# Substitutions in a minibinder against 4-hydroxy-tetrahydrodipicolinate synthase

The target was 4-hydroxy-tetrahydrodipicolinate synthase, an enzyme of lysine biosynthesis, from the Terrabacteria group. The site was a largely helical surface that mixed hydrophobic side chains with polar and acidic ones.

Target sequence: MEIGRLLTAMITPFDENGEVNYEMSAKLAKAIIDSGSDGLVIGGTTGEAPTISDEEKLKLFSVVKESIGPDHALIAGTTNNNTKESVKLSKLAESTEVDGLLLTVPSYNKPTQDGLYKHFKSISEEVSIPCILYNVPSRTSLNMTDETTIKLSKLKNIVGIKEASSDLDQITKIISNTSNDFKVWSGNDNETLYILSAGGYGIVSVAGHIVSSQIKQLIGHVLEGNIEFHRL

Starting binder sequence: GKTRRQKFFLELSQLIAKIVRTVFKRLQENPDDPELREKAKKFFSRLYDLFKKYAKDGTQDLEAAKEEADAIRDEIFN

Folding the sequences together gives this model.
């Protein structure tokens, strides 16, 4: 399956009691897809629900995947700062038929770059579905460098990165020094036009909740004149 | 169906894409100009915000969008 250029980082609805609202999650997911998003990301850093249990996450993945069907990608966030726990949740998420995993840079322990490499390598080796890295230093207080990303891009099922560093020189180096098969999604909406012009693949957007078809149309027109985009 | 709103967004996205291509081509032709790069990054961010603004609020005035884009260009590159 193609993961697609426009992904929406879906918020998690909660009911009046603070419990995950699975019915509303299914409806929201279908609405976003019907409005033009190619797929969804769940379990990233979007929203204010940082502590959903692993059991709640797995149920959410299943409910959302059933709602959007087999033809649209669901990318599931399954990692924390503990490699063994991340492997365990990643394997369980794979069994819910999600189409890929989002592997977020840990926010505690602040491992070295080699530690990041080992952490993500260990997780990716335990699953068979695509893995997308997620670098977001503004929330994790740890930047994954372009060198580490490029090294990880050579691993079999690490297929791309959601890059939210706002370091456009770093992002450009990643684009120019990875194979055409490694996909770079912007993790910051306001960087969309720059990253697409530089040869980026797409965007993971919160605005896709409202304007997915408009964003998808814009992406198409920006890329129309870049048929031969410059991957350096 | 095919509405005035749909036509507006087609034209707006085509306008924005054309501007982006023109500015990015200038970046490619001047790869060692950090001032131009910084201005282009800022301009592209403002253009995307402009696109989202018009996509959200139902105002379908392409001429107003062009004027706003031109004002942003003048502010950043002037």
């Amino acid at each position: 399956m193609e993961i697609g250029r426009l992904l929406t980082a879906m918020i998690t609805p909660f009911d009046e009691n603070g419990e995950v609202n699975y019915e509303m999650s299914a409806k929201l997911a279908k609405a976003i897809i019907d409005s033009g998003s190619d797929g969804l990301v769940i379990g990233g850093t979007t929203g204010e629900a940082p502590t959903i249990s692993d059991e709640e996450k797995l149920k959410l993945f299943s409910v959302v995947k059933e709602s959007i069907g087999p033809d649209h990608a669901l990318i599931a966030g399954t990692t924390n700062n503990n490699t063994k726990e991340s492997v365990k949740l990643s394997k369980l998420a794979e069994s819910t038929e999600v189409d890929g995993l989002l592997l977020t840079v840990p926010s505690y322990n602040k491992p070295t770059q080699d530690g990041l490499y080992k952490h993500f390598k260990s997780i990716s080796e335990e699953v068979s579905i695509p893995c997308i890295l997620y670098n977001v230093p503004s929330r994790t207080s740890l930047n994954m460098t372009d060198e580490t990303t490029i090294k990880l891009s050579k691993l079999k099922n690490i297929v791309g990165i959601k890059e939210a560093s706002s370091d456009l020189d770093q992002i450009t180096k990643i684009i120019s020094n990875t194979s055409n098969d490694f996909k770079v999604w912007s993790g910051n909406d306001n960087e969309t036009l720059y990253i697409l012009s530089a040869g980026g693949y797409g965007i993971v957007s919160v605005a896709g909740h409202i304007v997915s078809s408009q964003i998808k149309q814009l992406i198409g027109h920006v890329l129309e004149g870049n048929i031969e985009f410059h991957r350096l | 169906g095919k509405t005035r709103r749909q036509k507006f967004f087609l034209e707006l996205s085509q306008l924005i894409a054309k501007i982006v291509r023109t500015v990015f081509k200038r970046l490619q032709e001047n790869p060692d100009d950090p001032e131009l790069r910084e201005k282009a990054k800022k301009f592209f961010s403002r253009l995307y915000d402009l696109f989202k603004k018009y996509a959200k609020d139902g105002t379908q005035d392409l001429e107003a969008a062009k004027e706003e884009a031109d004002a942003i260009r003048d502010e950043i590159f002037n």

The 78-residue binder met this surface with two helices. Helix 1 lay against target residues including L193, L218 and H221, while helix 2 reached D189, Y194 and Q214, among others. Below, positions up to 78 belong to the binder and higher numbers to the target.

Every structure and every verdict on binding was computed, not measured. Each trial was built on, and compared with, the best design so far, called the template.

## Trial 1: F44Y and Y48E

In the F44Y/Y48E variant, predicted recognition of the target was far poorer than in the template. On helix 2, F44 had rested against target L193 and Y194, and Y48 against D189, T192, L193 and L218. The variant could not be placed reliably. Glutamate may have removed hydrophobic packing while bringing a negative charge near D189, but its effect could not be separated from that of the new hydroxyl at position 44. Neither substitution was kept.

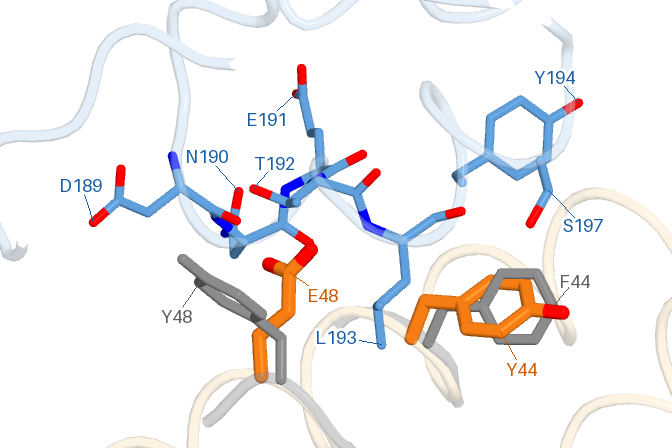
Y48E and F44Y near target D189, L193 and Y194, with the variant laid onto the earlier pose, old side chains gray, new ones orange and target residues blue. These views use one predicted model apiece and draw its polar contacts as dashes; the text follows the consensus of the predictions, so the two can differ.

## Trial 2: V20A

Carrying V20A, the modelled complex appeared less stable than the template's. V20, on helix 1, had touched target L193, and no dependable binding geometry emerged for the variant. Alanine lacks valine's two branching methyl groups and was probably too short to contribute here. Valine stayed.

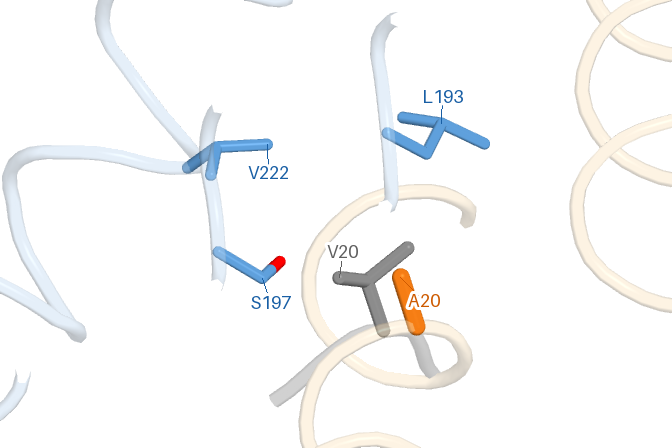
V20A with target L193, S197 and V222.

## Trial 3: Y48I and F51L

Together, Y48I and F51L were predicted to render the binder far less potent at binding the target. Both original rings on helix 2 had met target L218, with Y48 also covering L193 and F51 reaching Q214. The new contacts were uncertain. Since both replacements were hydrophobic, the result suggested that size or shape also mattered at one or both positions. The pair was discarded.

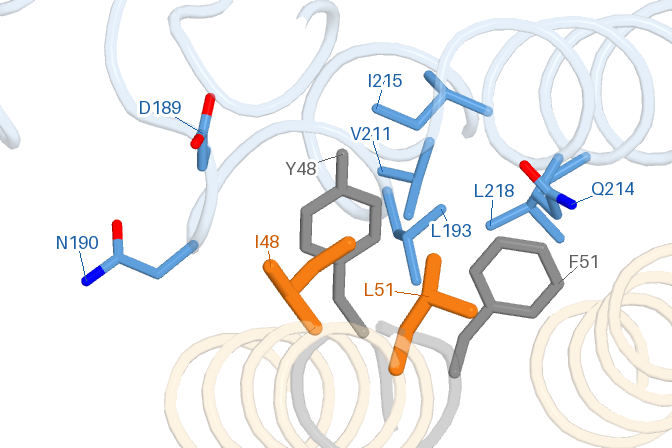
Y48I and F51L with target L193, Q214 and L218.

## Trial 4: Q14Y and R21Y

The combination of Q14Y and R21Y weakened computed affinity for the target. On helix 1, Q14 had lain against target H221 and R21 against G225. The variant had no trustworthy placement. Rigid rings may have fitted less readily than these flexible side chains, although neither substitution could be blamed individually. The template was unchanged.

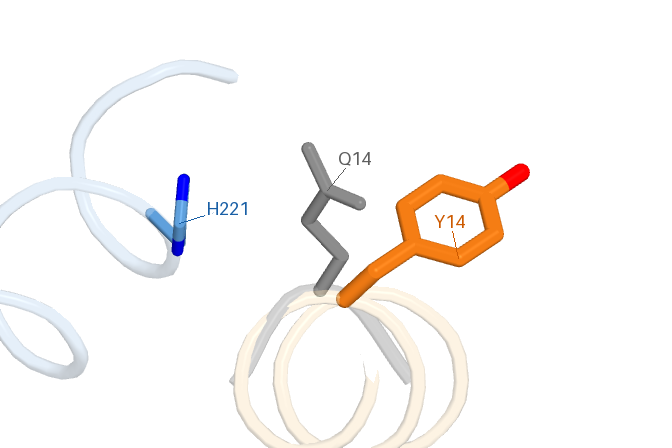
Q14Y beside target H221, with the variant laid onto the earlier pose.

## Trial 5: L10M and Y48Q

Against the template, L10M with Y48Q was predicted to lose on binding by a wide margin. L10, on helix 1, had contacted target H221, and neither new side chain could be located with confidence. Methionine largely preserves leucine's character, whereas glutamine offers target L193 and L218 much less nonpolar surface than tyrosine. Y48Q was therefore the likelier, though unproven, cause. Both were dropped.

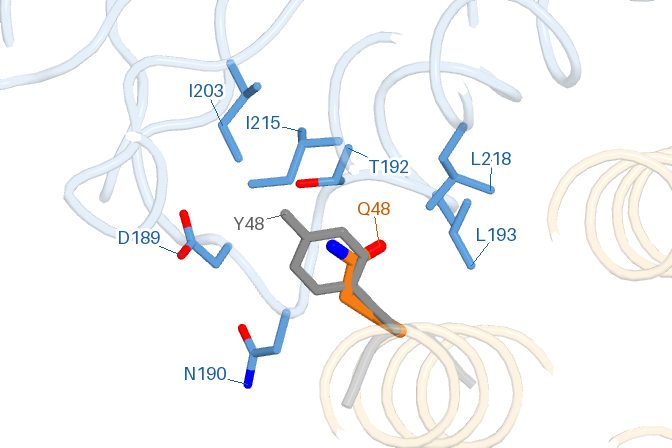
Y48Q with target D189, T192, L193 and L218.

## Trial 6: L10E and A40S

When the L10E/A40S variant was compared with the template, its predicted binding was judged better. Where L10 had packed against target H221, E10 only grazed Q217 and H221. Position 40, on helix 2, made no persistent target contact as either alanine or serine. Glutamate may have suited these polar neighbours, but the contacts did not explain the gain or show which substitution produced it. Both entered the template.

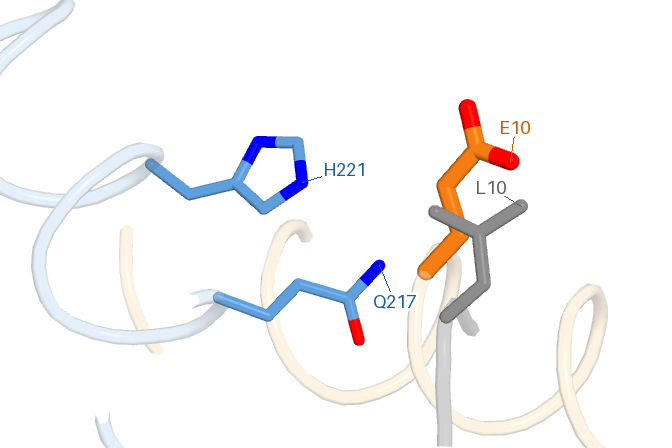
L10E with target Q217 and H221.

## Trial 7: R21G

In the R21G variant, computed recognition of the target was poorer than in the new template. There, R21 leaned on target F229, which glycine scarcely reached. Arginine's long side chain can cover an aromatic ring, and glycine tends to destabilize helices, so both lost packing and added flexibility may have contributed. Arginine was retained.

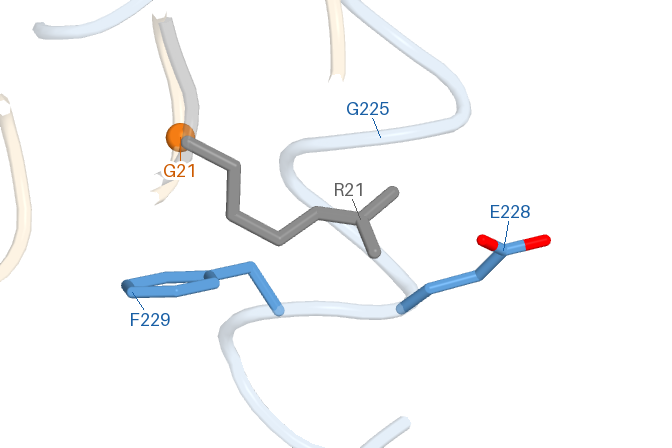
R21G with target G225, E228 and F229.

## Trial 8: E10Q and R21Y

Carrying E10Q and R21Y, the modelled complex appeared far less stable than the template's. E10Q removed a charge at the fringe of target Q217 and H221, while R21Y replaced the side chain resting on F229. No reliable arrangement was found for the variant. R21Y had now appeared in two unfavorable pairs, which cast suspicion on it without isolating its effect. Neither substitution was adopted.

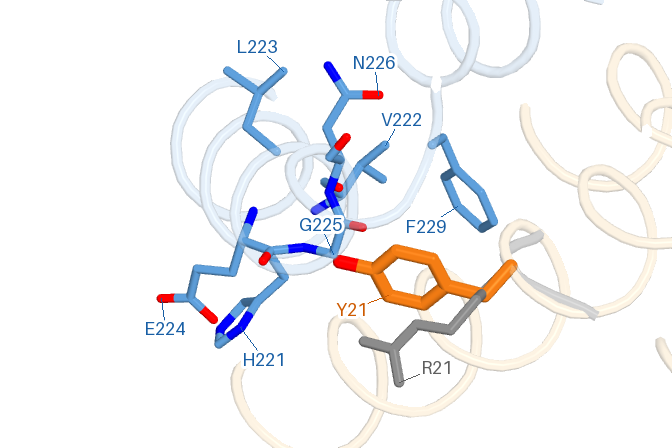
R21Y near target H221, G225 and F229, with the variant laid onto the earlier pose.

## Trial 9: K52L

K52L was predicted to render the binder more potent at binding the target. On helix 2, K52 had formed a salt bridge with target D189. Leucine instead settled against A207 and I215. Nearby, binder S45 gained a hydrogen bond to target N190, and Y48 gained a hydrogen bond to D189 and contact with N190.

An exposed salt bridge often contributes little, because water already solvates both charges well. Trading it for nonpolar burial, while D189 found another partner, plausibly explained the improvement. K52L was carried forward.

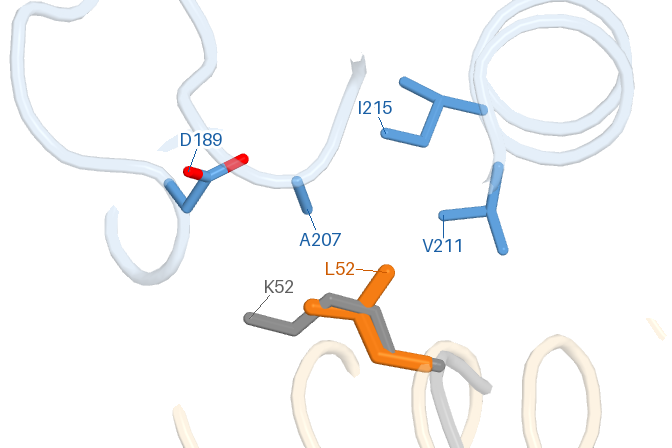
K52L with target D189, A207, V211 and I215.

## Trial 10: R37K

R37K improved computed affinity for the target. At this helix 2 position, arginine and lysine each formed a salt bridge with target D169, so the contacts alone did not account for the difference. Lysine's shorter reach or more compact charged group may have fitted better. K37 became part of the template.

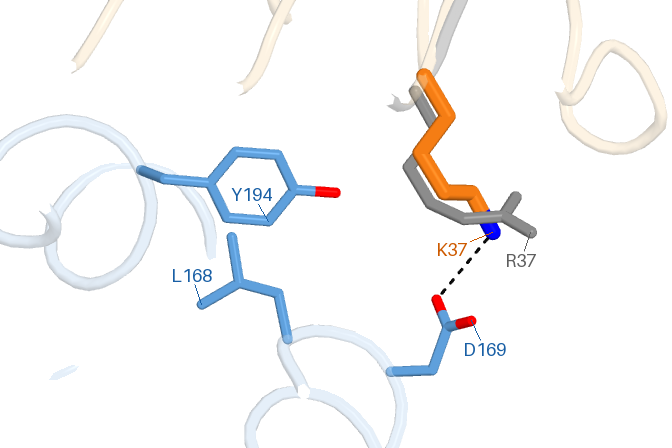
R37K with target L168, D169 and Y194.

## Trial 11: V20K

Against the template, V20K was predicted to roughly tie on binding. Valine had rested on target L193, whereas lysine hydrogen-bonded to N188 and N190 and lay against N190, with the binder in a different pose. Unlike alanine, lysine could reach polar partners, which perhaps offset the lost packing. The tie therefore did not show that the original arrangement tolerated a charge. The template kept V20.

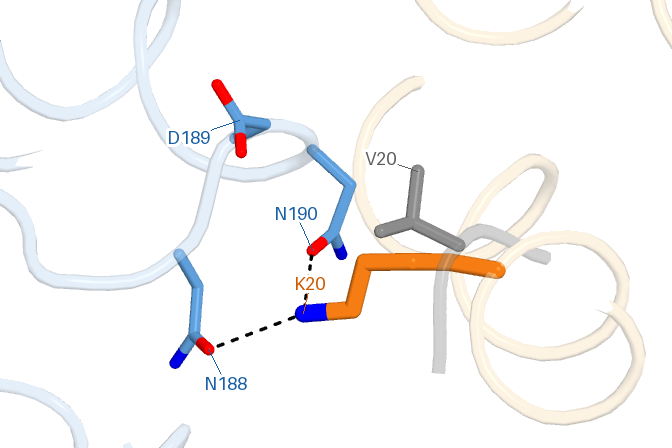
V20K with target N188, D189 and N190, with the old binder laid onto the new pose.

## Trial 12: K25R

Compared with the template, the K25R variant was judged about equivalent in predicted binding. K25, on helix 1, had touched target F229, but arginine found no lasting partner. A salt bridge that the template made between binder R21 and target E228 also disappeared. These interactions thus seemed to contribute little. K25 remained.

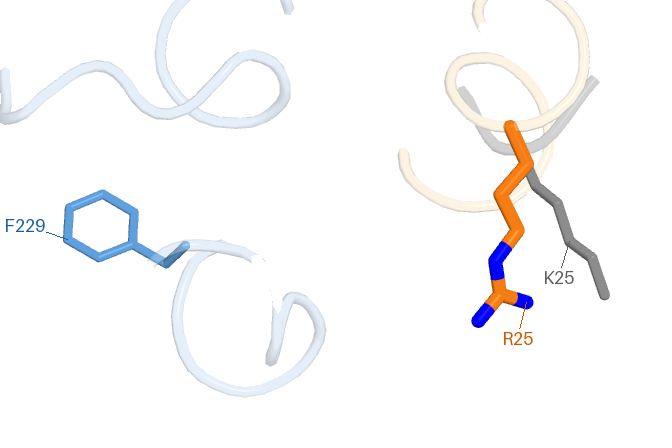
K25R with target F229.

## Trial 13: Y48K and A55I

In the Y48K/A55I variant, predicted recognition of the target was far poorer than in the template. Y48 had combined hydrophobic packing with its hydrogen bond to target D189, and A55, further along helix 2, had fitted against V211 and Q214. The variant's placement was unresolved. Burying lysine's charge near L193 and L218 could have been costly, and isoleucine could have crowded the space alanine occupied. Both were set aside.

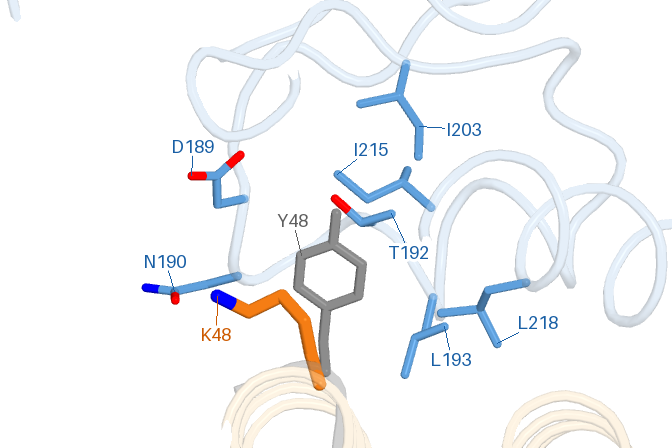
Y48K with target D189, L193 and L218.

## Trial 14: Y48F and D49H

Carrying Y48F and D49H, the modelled complex appeared less stable than the template's. Phenylalanine preserved the packing against target D189, T192, L193 and L218 but lacked the hydroxyl that bonded to D189. Binder D49 had only brushed N190, whereas H49 lay against D189 and hydrogen-bonded to it. On helix 1, K25 and Q28 lost contact with target F229.

The setback was smaller than with the earlier replacements of Y48, consistent with a need for the ring. The hydroxyl's own value remained uncertain because D49H accompanied its removal. The pair was not kept.

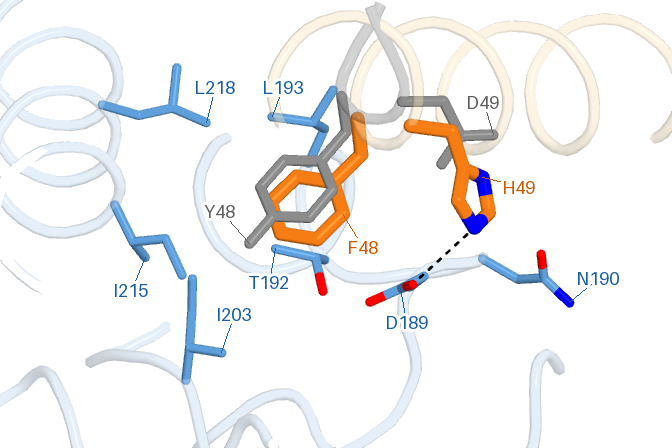
Y48F and D49H with target D189, N190, L193 and L218.

## Trial 15: K25R and Y48R

K25R with Y48R was predicted to render the binder far less potent at binding the target. K25 had met target F229 and Y48 had spanned the patch from D189 to L218, but the variant's contacts could not be established. Because K25R alone had been roughly neutral on this template, Y48R was the probable cause. A charge complementary to D189 apparently could not replace the aromatic ring. The template stood.

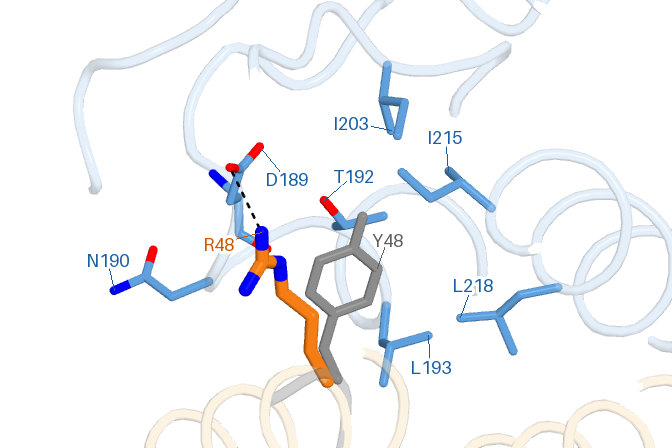
Y48R with target D189, T192, L193 and L218.

## Trial 16: F44L

F44L weakened computed affinity for the target. Leucine still touched target L193 and Y194, although the salt bridge from binder R21 to E228 was lost. That bridge had vanished without evident cost in trial 12, so the likelier explanation was that leucine covered the same neighbours less fully than phenylalanine. F44 was retained.

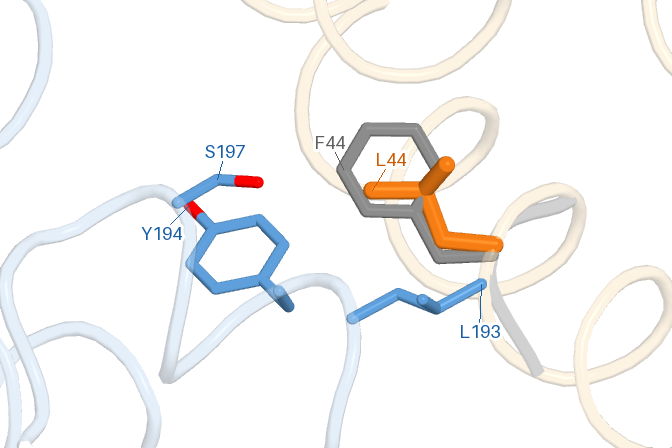
F44L with target L193, Y194 and S197.

## Trial 17: F51L

Against the template, F51L was predicted to lose heavily on binding. Leucine kept the contact with target L218 but no longer reached Q214. Binder S45 also lost its hydrogen bond to N190, and L52 its contact with I215, suggesting that the ring helped seat much of helix 2. F51L might therefore have contributed to the loss in trial 3 as well. It was not adopted.

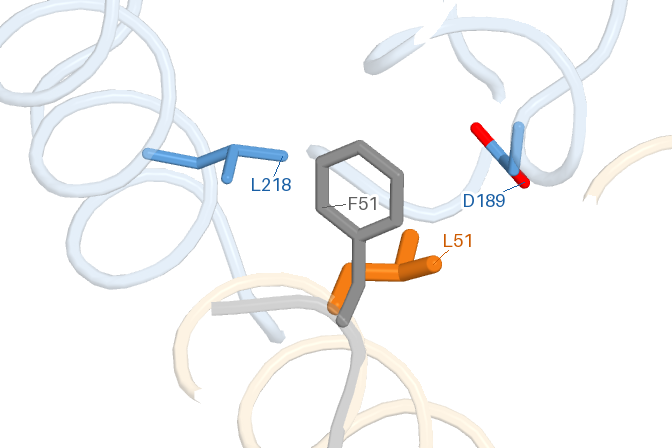
F51L with target D189 and L218, with the old binder laid onto the new pose.

## The final design and what the target favors

The best design carried L10E, R37K, A40S and K52L. Its predicted binding was far better than that of the starting design, and its interface was modelled with confidence.

Final binder sequence: GKTRRQKFFEELSQLIAKIVRTVFKRLQENPDDPELKEKSKKFFSRLYDLFLKYAKDGTQDLEAAKEEADAIRDEIFN

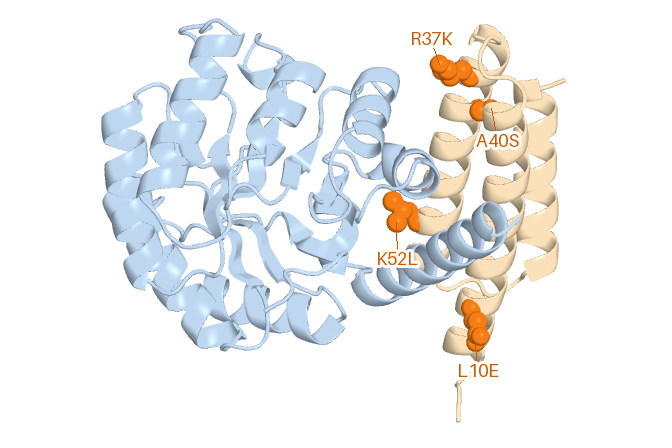
The whole final complex, with the target pale blue, the binder pale orange and the side chains changed by L10E, R37K, A40S and K52L as orange spheres.

The predictions favored an aromatic face on binder helix 2: F44 against target L193 and Y194, F51 against Q214 and L218, and Y48 covering L193 and L218 while hydrogen-bonding to D189. Around it, they preferred hydrophobic leucine at position 52, facing A207 and I215, and positively charged lysine at 37, paired with D169. On helix 1, they favored valine over alanine at 20, although lysine tied in another pose, and arginine over glycine at 21, beside F229. E10 and S40 were supported only as a pair.

The changes to avoid, by the same predictions, were reducing F44 or F51 to leucine and trimming the side chains at 20 or 21. Paired substitutions also argued against tyrosine at 21 and, most consistently, against a nonaromatic residue at 48, whatever its charge.